The target is a DUF1330 domain-containing protein from Vibrio: MYLFCRQSVQDYQVWQDFFRVSTVVYEEAGLILKNVWKGESNNVFIIFKVENVKVAKAFIKSPATEKHREKAGVLTNEMHFMEEI

The starting binder is a nanobody, numbered sequentially rather than by an antibody scheme: QVQLVESGGGLVQAGDSLRLSCAASGLTLSDNVMGWFRQAPGREREFVASILNDRITNYGTDSVKGRFAISRDNAKNTMYLQMNSLKPEDTAVYYCAALDLSGPEGWLPYWGQGTQVTVSS

Folding the sequences together gives this model.
């Protein structure tokens, strides 16, 4: 199981600092970082391996995590849970 | 009031080792994320390492992972960065960072003022 995220961000450097320091929090929540890409127009693309879908969904939707995305300057956040076929 | 104070920087030769310290006050390390960043003149700030509890660590690049080790001493409320096999490209200002996981505003970041590390060839 994987989680794909596309985010538009206000400031790439601010976002990157928040994101990089937070990977250990994501790992505790069962989200293992696989890849990060910088796209055009301050878009970022992220793939996590998901170790527990239920725990990961609760973490993503928590008020604390939502506020963290706002502090990191995430303007839009598109997420898709995915399986290999 | 959260304060992060770095120390242990200096001038060293290529191949030397150096240990940086980050003393925290107003924030308990054992409950929060701690990390190191660095910035060389004319370059973007770069993630070096972070730690959550004693079990979860992350490093910015494979070169750093093989040479640097992040740790903490909860009794002293202090985080460390052990830097081995230093290279001239490691020359930078090193910043301590913390992410307060308990705050009502979510995961609130704090930054130290930095300590200079200079590695001569």

The site is helical. One stretch of the target, from Gln13 to Glu28, presents nonpolar Phe18, Val21, Val24 and Val25 among charged and polar neighbours; another contributes Ala64, Lys67, His68 and Lys71. The binder meets them mainly with CDR2, CDR3 and its framework.

Nothing here was measured: all structures and effects on binding are model predictions. Each mutant carries several binder replacements and is compared with the baseline, the best design up to that point.

## Mutant 1: S50F, N53D, N58Y, L99G

In CDR2, Ser50 rests on target Val21, Asn53 grazes target Glu28, and Asn58 hydrogen-bonds to target Thr23. Leu99 of CDR3 contacts target Ser22 and His68. The mutant is far inferior by the score and cannot be placed reliably on the target. Two new rings may crowd the helix, while glycine removes a packing side chain.

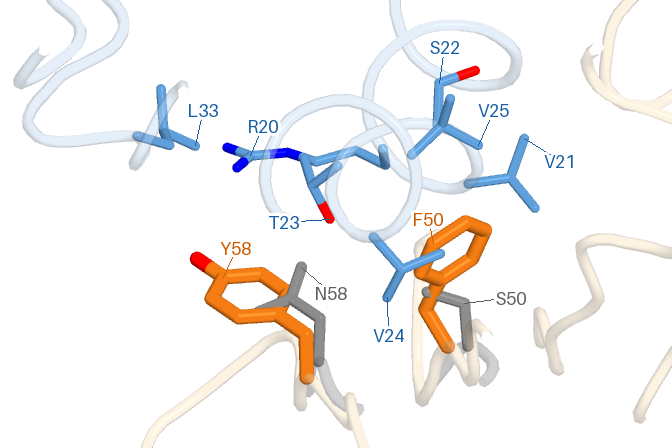
S50F and N58Y overlaid on the earlier pose near target Val21 and Thr23, with old side chains gray, new ones orange and target residues blue. In every panel, a dashed line is a polar contact in that particular model; some don't hold up in repeat predictions, and the text doesn't count them.

## Mutant 2: V33A, N58E

Val33 of CDR1 lies against target Val21 and Val24, and Asn58 bonds to target Thr23. Predicted affinity is higher, making this the baseline. Ala33 only brushes the valines. Glu58 keeps the hydrogen bond and adds packing against target Thr23, Val24 and Leu33. Its longer reach may outweigh repulsion from target Glu27, though the smaller residue at 33 could also help.

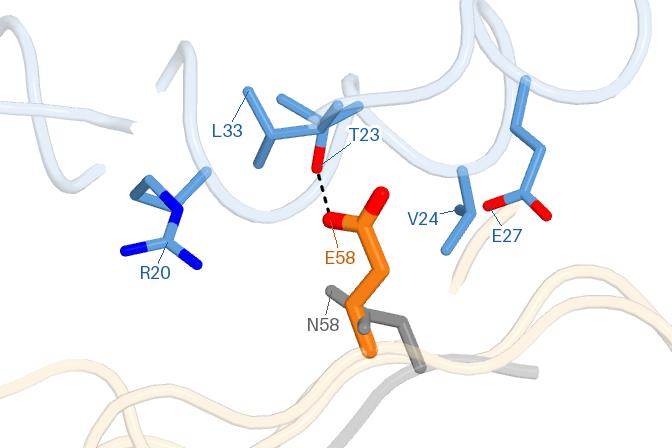
N58E beside target Thr23, Val24, Glu27 and Leu33.

## Mutant 3: S50G, P104T, W107D

Ser50 now skims the target. In CDR3, the Pro104 backbone bonds to target Lys67, and Trp107 spans both helical stretches, including target Val25 and His68. The modelled interaction gets weaker. Thr104 has no lasting contact, Asp107 merely grazes target Lys71, and binder Arg45 and Glu58 each lose a hydrogen bond. A short, charged side chain probably covers this surface poorly.

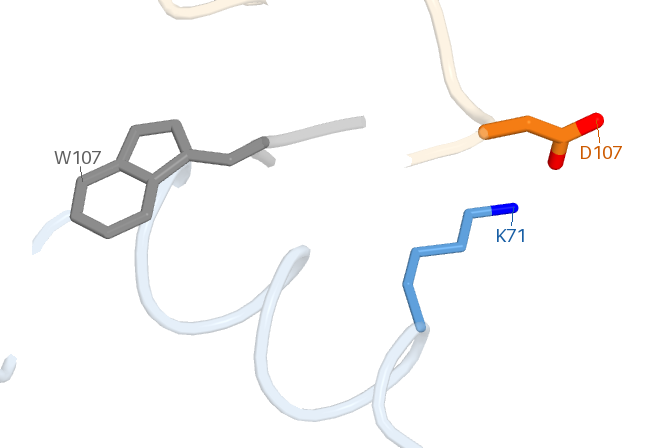
W107D near target Lys71, with the old binder overlaid on the new pose.

## Mutant 4: G106P, L108N

Within CDR3, Gly106 brushes target Lys67 and Leu108 leans on target Lys71. This mutant is predicted to bind more weakly. Pro106 meets target Ala64 and Asn108 hydrogen-bonds to the Lys71 side of the site, but binder Ile56 loses its packing on target Val24 and Glu27. Losses in CDR2 may offset the local gains, despite a new salt bridge from binder Arg55 to target Glu27.

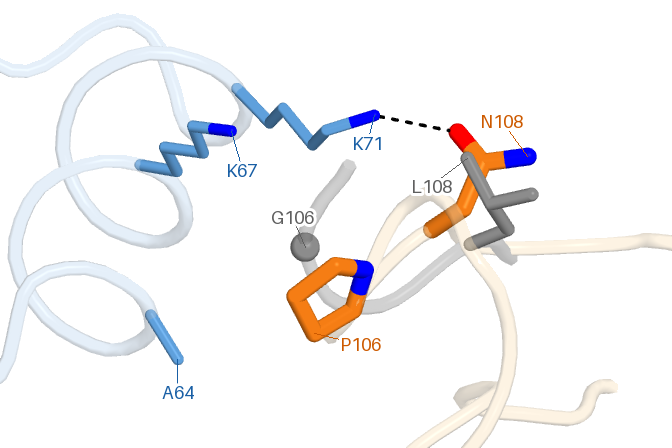
G106P and L108N with target Ala64, Lys67 and Lys71.

## Mutant 5: L52Q, L99I, L101S

Leu52 of CDR2 covers target Val24, Val25 and Glu28; in CDR3, Leu99 touches target Ser22 and Leu101 target Val25. Predicted affinity is much lower, and no dependable complex emerges. Both leucines facing target Val25 become polar, plausibly stripping it of hydrophobic partners.

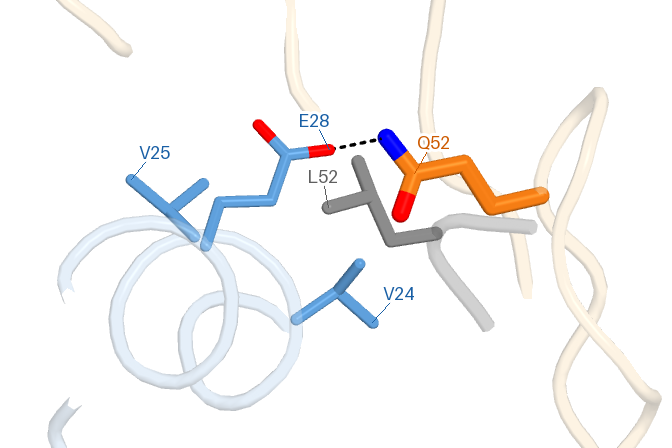
L52Q at target Val24, Val25 and Glu28.

## Mutant 6: L99S, P109A

Leu99 sits against target Ser22, and Pro109 of CDR3 against target Phe18. The pair is predicted to be very harmful, leaving the binding mode uncertain. Both side chains shrink, which probably leaves too little nonpolar surface against the helix.

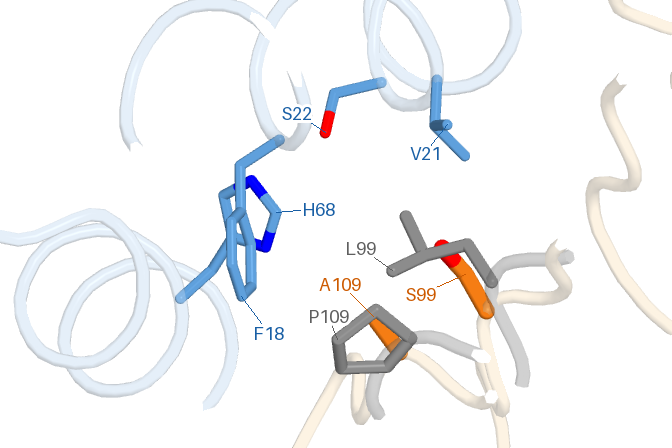
L99S and P109A near target Phe18 and Ser22.

## Mutant 7: S50N, T57N, E58P

In CDR2, Ser50 and Thr57 touch the target lightly, while Glu58 bonds to target Thr23 and packs around it. The result is inferior by the score. Both asparagines hydrogen-bond to target Thr23, and Asn50 also to the target Arg20 backbone, but Pro58 disengages and binder Ile56 loses its packing. New hydrogen bonds apparently do not repay that loss.

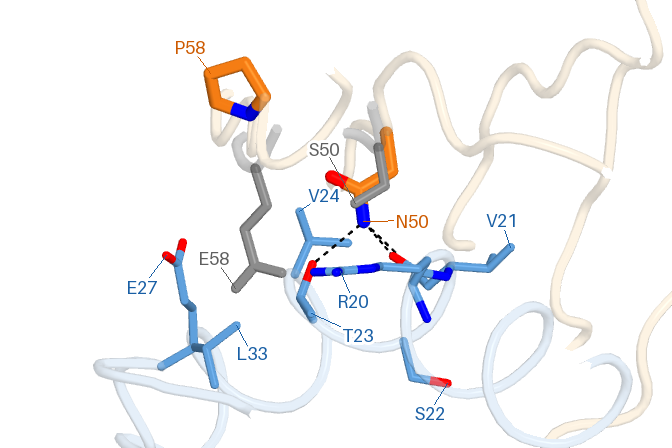
S50N and E58P around target Arg20, Thr23 and Val24.

## Mutant 8: L52D, E58N

Leu52 covers target Val24, Val25 and Glu28, and Glu58 engages target Thr23. The modelled interaction gets much weaker, with no trustworthy pose. Since the starting design accommodates Asn58, suspicion falls on Asp52, which would put a negative charge beside two valines and a glutamate.

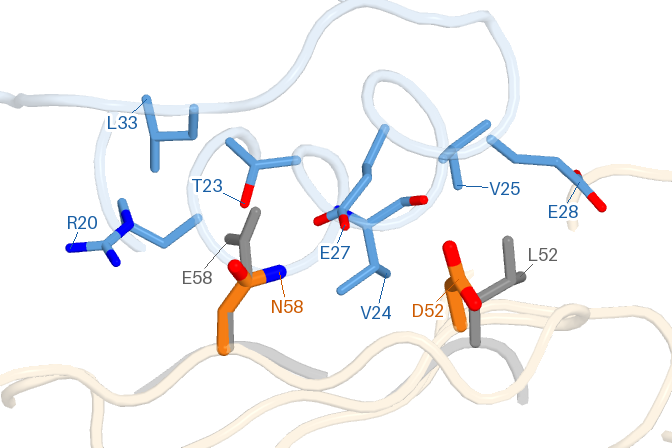
E58N and L52D overlaid on the earlier pose near target Thr23, Val24, Val25 and Glu28.

## Mutant 9: G106P, L108N, P109L

Gly106 and Leu108 lie by target Lys67 and Lys71 respectively, and Pro109 on target Phe18. The mutant is predicted to bind more tightly and becomes the baseline. Leu109 contacts target Asp17 as well as Phe18, binder Leu99 also reaches that phenylalanine, and Asn108 bonds to target Lys71. Binder Glu58 and Pro104 lose their hydrogen bonds.

Only P109L separates this from mutant 4, so it earns the credit in this setting. Leucine probably encloses the target's aromatic ring better than compact proline does.

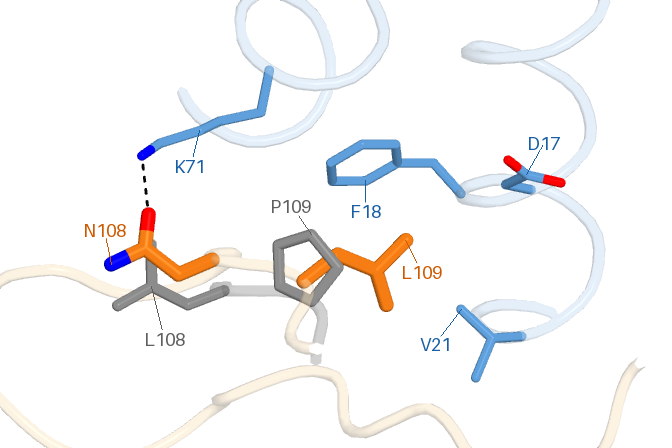
P109L and L108N with target Asp17, Phe18 and Lys71.

## Mutant 10: N53H, L99F

Asn53 now hydrogen-bonds to target Glu28, and Leu99 nestles against target Phe18, Val21 and Ser22. Predicted affinity is lower. Both new residues keep those contacts, but binder Leu101 leaves target Val25. The bulkier Phe99 may displace its neighbour.

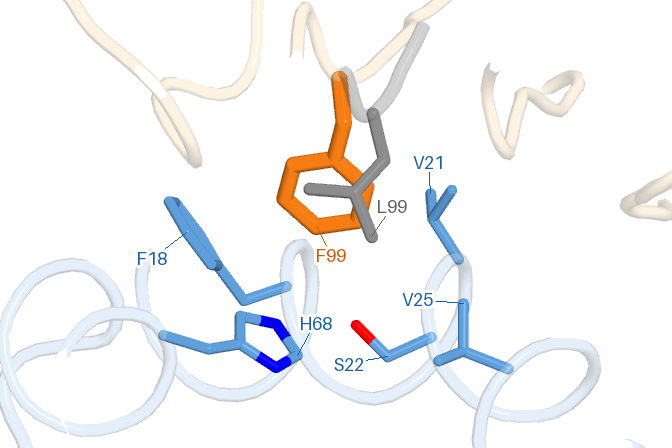
L99F among target Phe18, Val21, Ser22 and Val25.

## Mutant 11: D31T, N53G, L99P, S102T

Asp31 of CDR1 and Ser102 of CDR3 have no steady partners; Asn53 bonds to target Glu28, and Leu99 meets target Phe18, Val21 and Ser22. This combination is far inferior by the score. Gly53 loses the bond, Pro99 loses target Ser22, and binder Leu101 and Trp107 both leave target Val25. Proline may reshape CDR3, whose backbone now bonds to target Lys71.

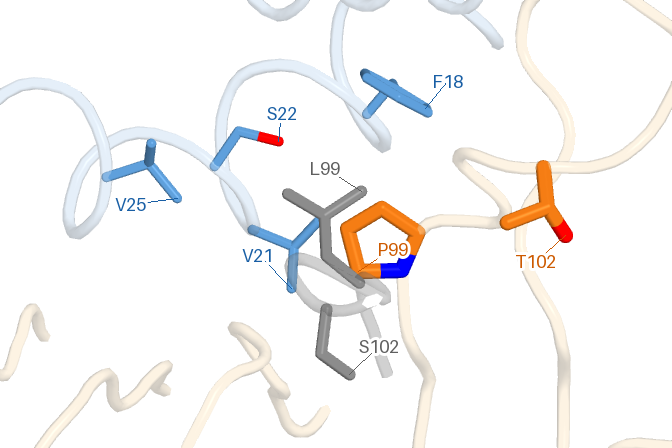
L99P and S102T with target Phe18, Val21, Ser22 and Val25.

## Mutant 12: S50R, L52R, T57F, P106L

Ser50 contacts target Val21 and Val24, Leu52 covers target Val24, Val25 and Glu28, and Thr57 and Pro106 make glancing contacts. The mutant is predicted to bind far more weakly. Arg50 bonds to target Thr23 and the Arg20 backbone, and Arg52 forms a salt bridge with target Glu28 but leaves Val25. Phe57 and Leu106 find no stable partner. Burying charges beside valines probably costs more than these bonds return.

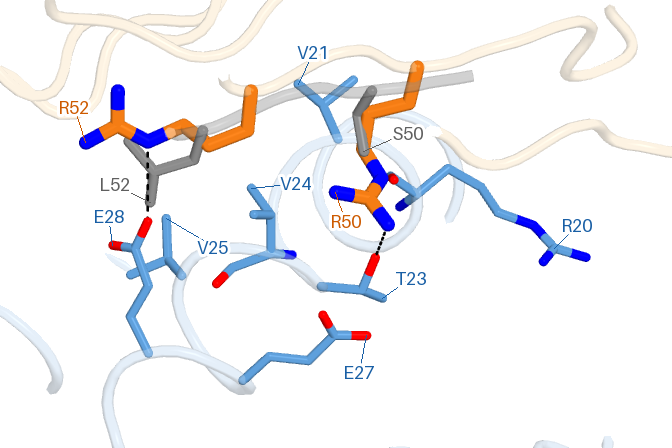
S50R and L52R near target Arg20, Thr23, Val25 and Glu28.

## Mutant 13: L52Y, R55K, L109I

Leu52 lies across target Val24, Val25 and Glu28, Arg55 of CDR2 has no steady contact, and Leu109 meets target Asp17 and Phe18. Together the replacements are predicted to be harmful. All three positions keep the same contacts or lack of them, so the contacts do not explain the decline.

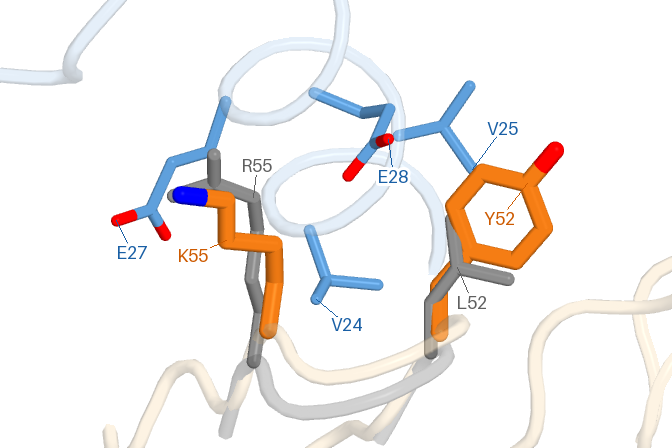
L52Y and R55K near target Val24, Val25 and Glu28.

## Mutant 14: L29V, D31T, S102T, W107Q

Leu29 and Asp31 of CDR1, like Ser102, make no lasting contact. Trp107 touches target Val25, Ala64 and His68, and bonds to the Ala64 backbone. The modelled interaction gets stronger, and this becomes the baseline. Gln107 lies against target Lys67 and His68, while the other three positions remain uninvolved. Neutral, flexible glutamine may suit this polar edge better than the short aspartate of mutant 3, although indirect effects of its companions cannot be excluded.

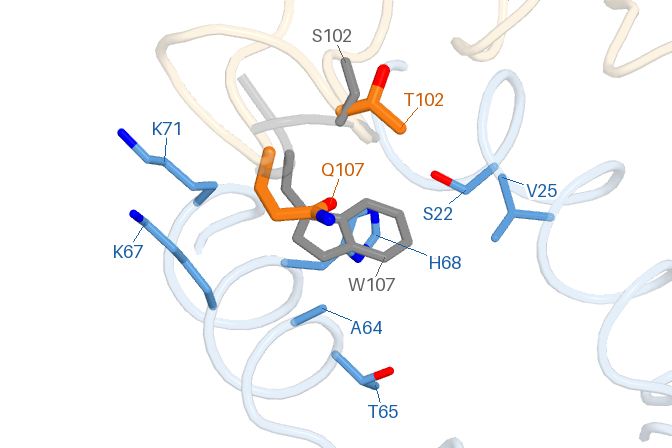
W107Q and S102T with target Val25, Ala64, Lys67 and His68.

## Mutant 15: M34L, S50V, N108S

Met34 of CDR1 grazes target Val21, Ser50 skims the same helix, and Asn108 bonds to target Lys71. Predicted affinity is about the same, and the baseline stays. Val50 settles against target Val21 and Val24, but Ser108 loses the hydrogen bond, Leu34 has no steady contact, and binder Leu52 leaves target Val25. Gains and losses may cancel.

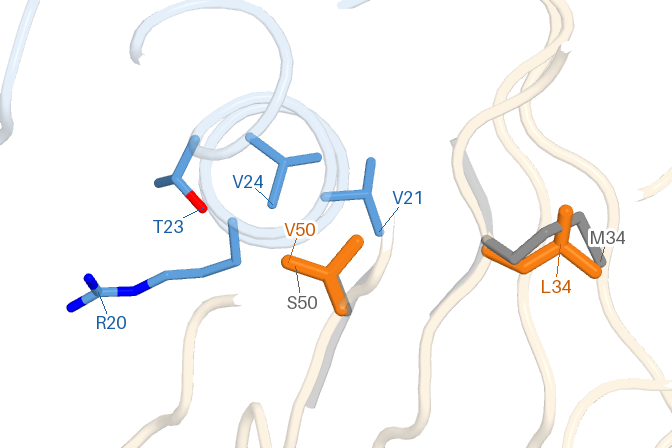
S50V and M34L near target Val21 and Val24.

## Mutant 16: I56F, L99W, L109V

Ile56 of CDR2 rests on target Val24, Glu27 and Glu28. Leu99 and Leu109 flank target Phe18. The mutant is far inferior by the score, with no reliable placement. All three positions stay hydrophobic, which suggests that size and shape matter too.

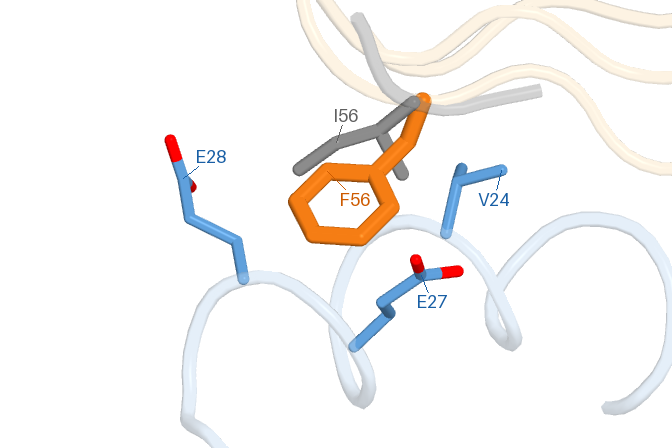
I56F overlaid on the earlier pose at target Val24, Glu27 and Glu28.

## Mutant 17: S50Y, T57V, N108L

Ser50 and Thr57 lightly touch target Val24 and its neighbours, while Asn108 bonds to target Lys71. Predicted affinity is much lower, and the pose is unresolved. As in mutant 1, a ring at position 50 may not fit; Leu108 also cannot supply the side-chain hydrogen bond.

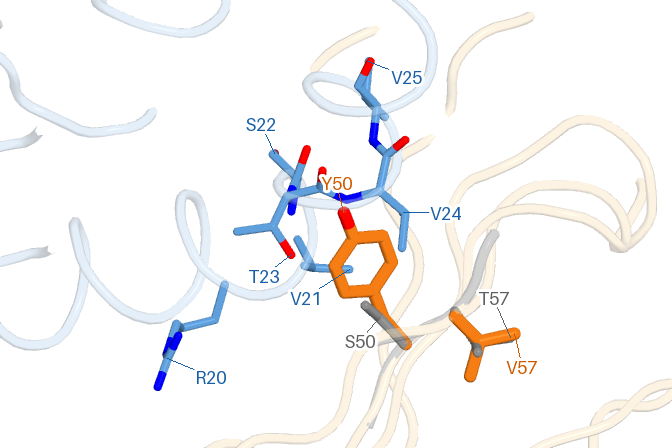
S50Y and T57V overlaid on the earlier pose near target Val21, Thr23 and Val24.

## Mutant 18: L99I, L109G

Leu99 contacts target Phe18 and Val21, and Leu109 target Asp17 and Phe18. The modelled interaction gets far weaker, without a credible complex. Glycine removes one partner of the target's phenylalanine, and isoleucine, branching nearer the backbone, may misplace the other.

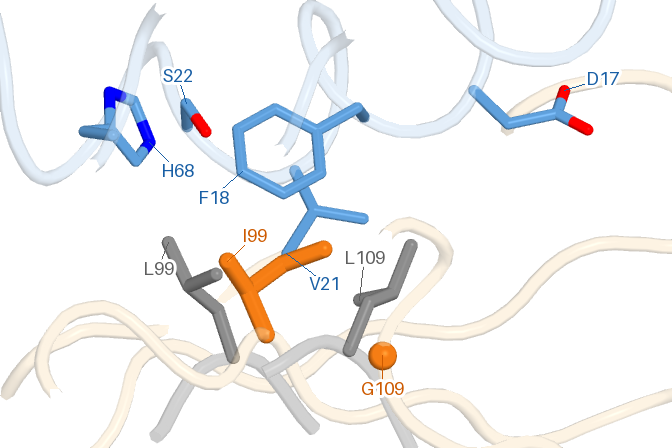
L99I and L109G around target Asp17, Phe18 and Val21.

## Mutant 19: M34Q, L52M, I56T, L109F

Met34 brushes target Val21, Leu52 and Ile56 share target Val24 and Glu28, and Leu109 meets target Asp17 and Phe18. The set is predicted to be very harmful, and no convincing pose remains. Both hydrophobic patches are altered together, so the cause cannot be assigned.

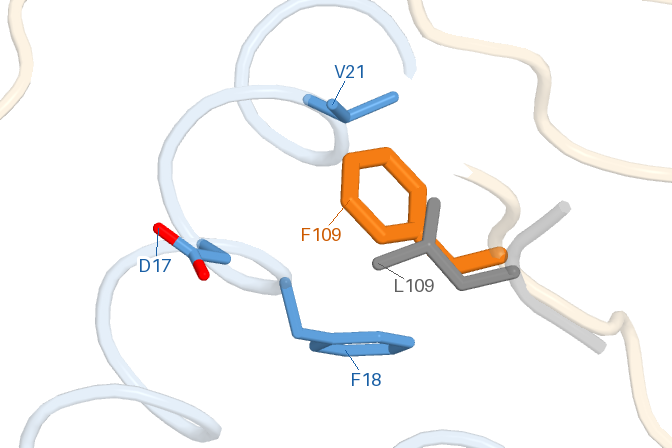
L109F beside target Asp17, Phe18 and Val21.

## What the target wants from a binder

Mutant 14 is the best design overall. It carries L29V, D31T, V33A, N58E, S102T, G106P, W107Q, L108N and P109L, is far superior to the start by the score, and has a confidently predicted interface.

Its sequence is: QVQLVESGGGLVQAGDSLRLSCAASGLTVSTNAMGWFRQAPGREREFVASILNDRITEYGTDSVKGRFAISRDNAKNTMYLQMNSLKPEDTAVYYCAALDLTGPEPQNLYWGQGTQVTVSS

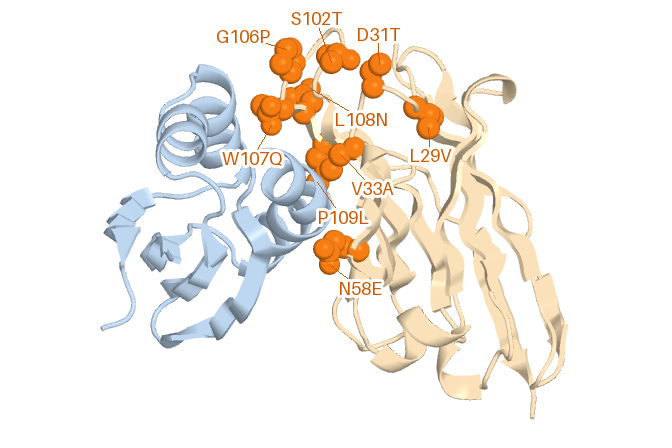
The final complex, with the target pale blue, the binder pale orange and side chains that differ from the start as orange spheres.

The predictions favor medium-sized aliphatic side chains along the target's nonpolar stripe. Binder Leu99 and Leu109 surround target Phe18, Leu52 and Ile56 cover target Val24, and Leu52 and Leu101 meet target Val25. Every mutant that replaces Leu52 or Leu99 fares worse, though always with other replacements present. Leucine in place of proline at 109 is the one isolated gain.

Polar residues suit the margins: binder Gln107 beside target Lys67 and His68, Asn108 bonded to target Lys71, and framework Arg45 in a salt bridge with target Asp17. Binder Glu58 packs against target Val24, while framework Phe37 and Trp111 meet target Asp17 and Phe47 meets target Arg20.

The predictions favor keeping position 50 small, with serine or perhaps valine. They argue against rings there, charges at 52, aspartate at 107, shrinking or enlarging the central leucines, and trading hydrophobic packing for extra hydrogen bonds or salt bridges.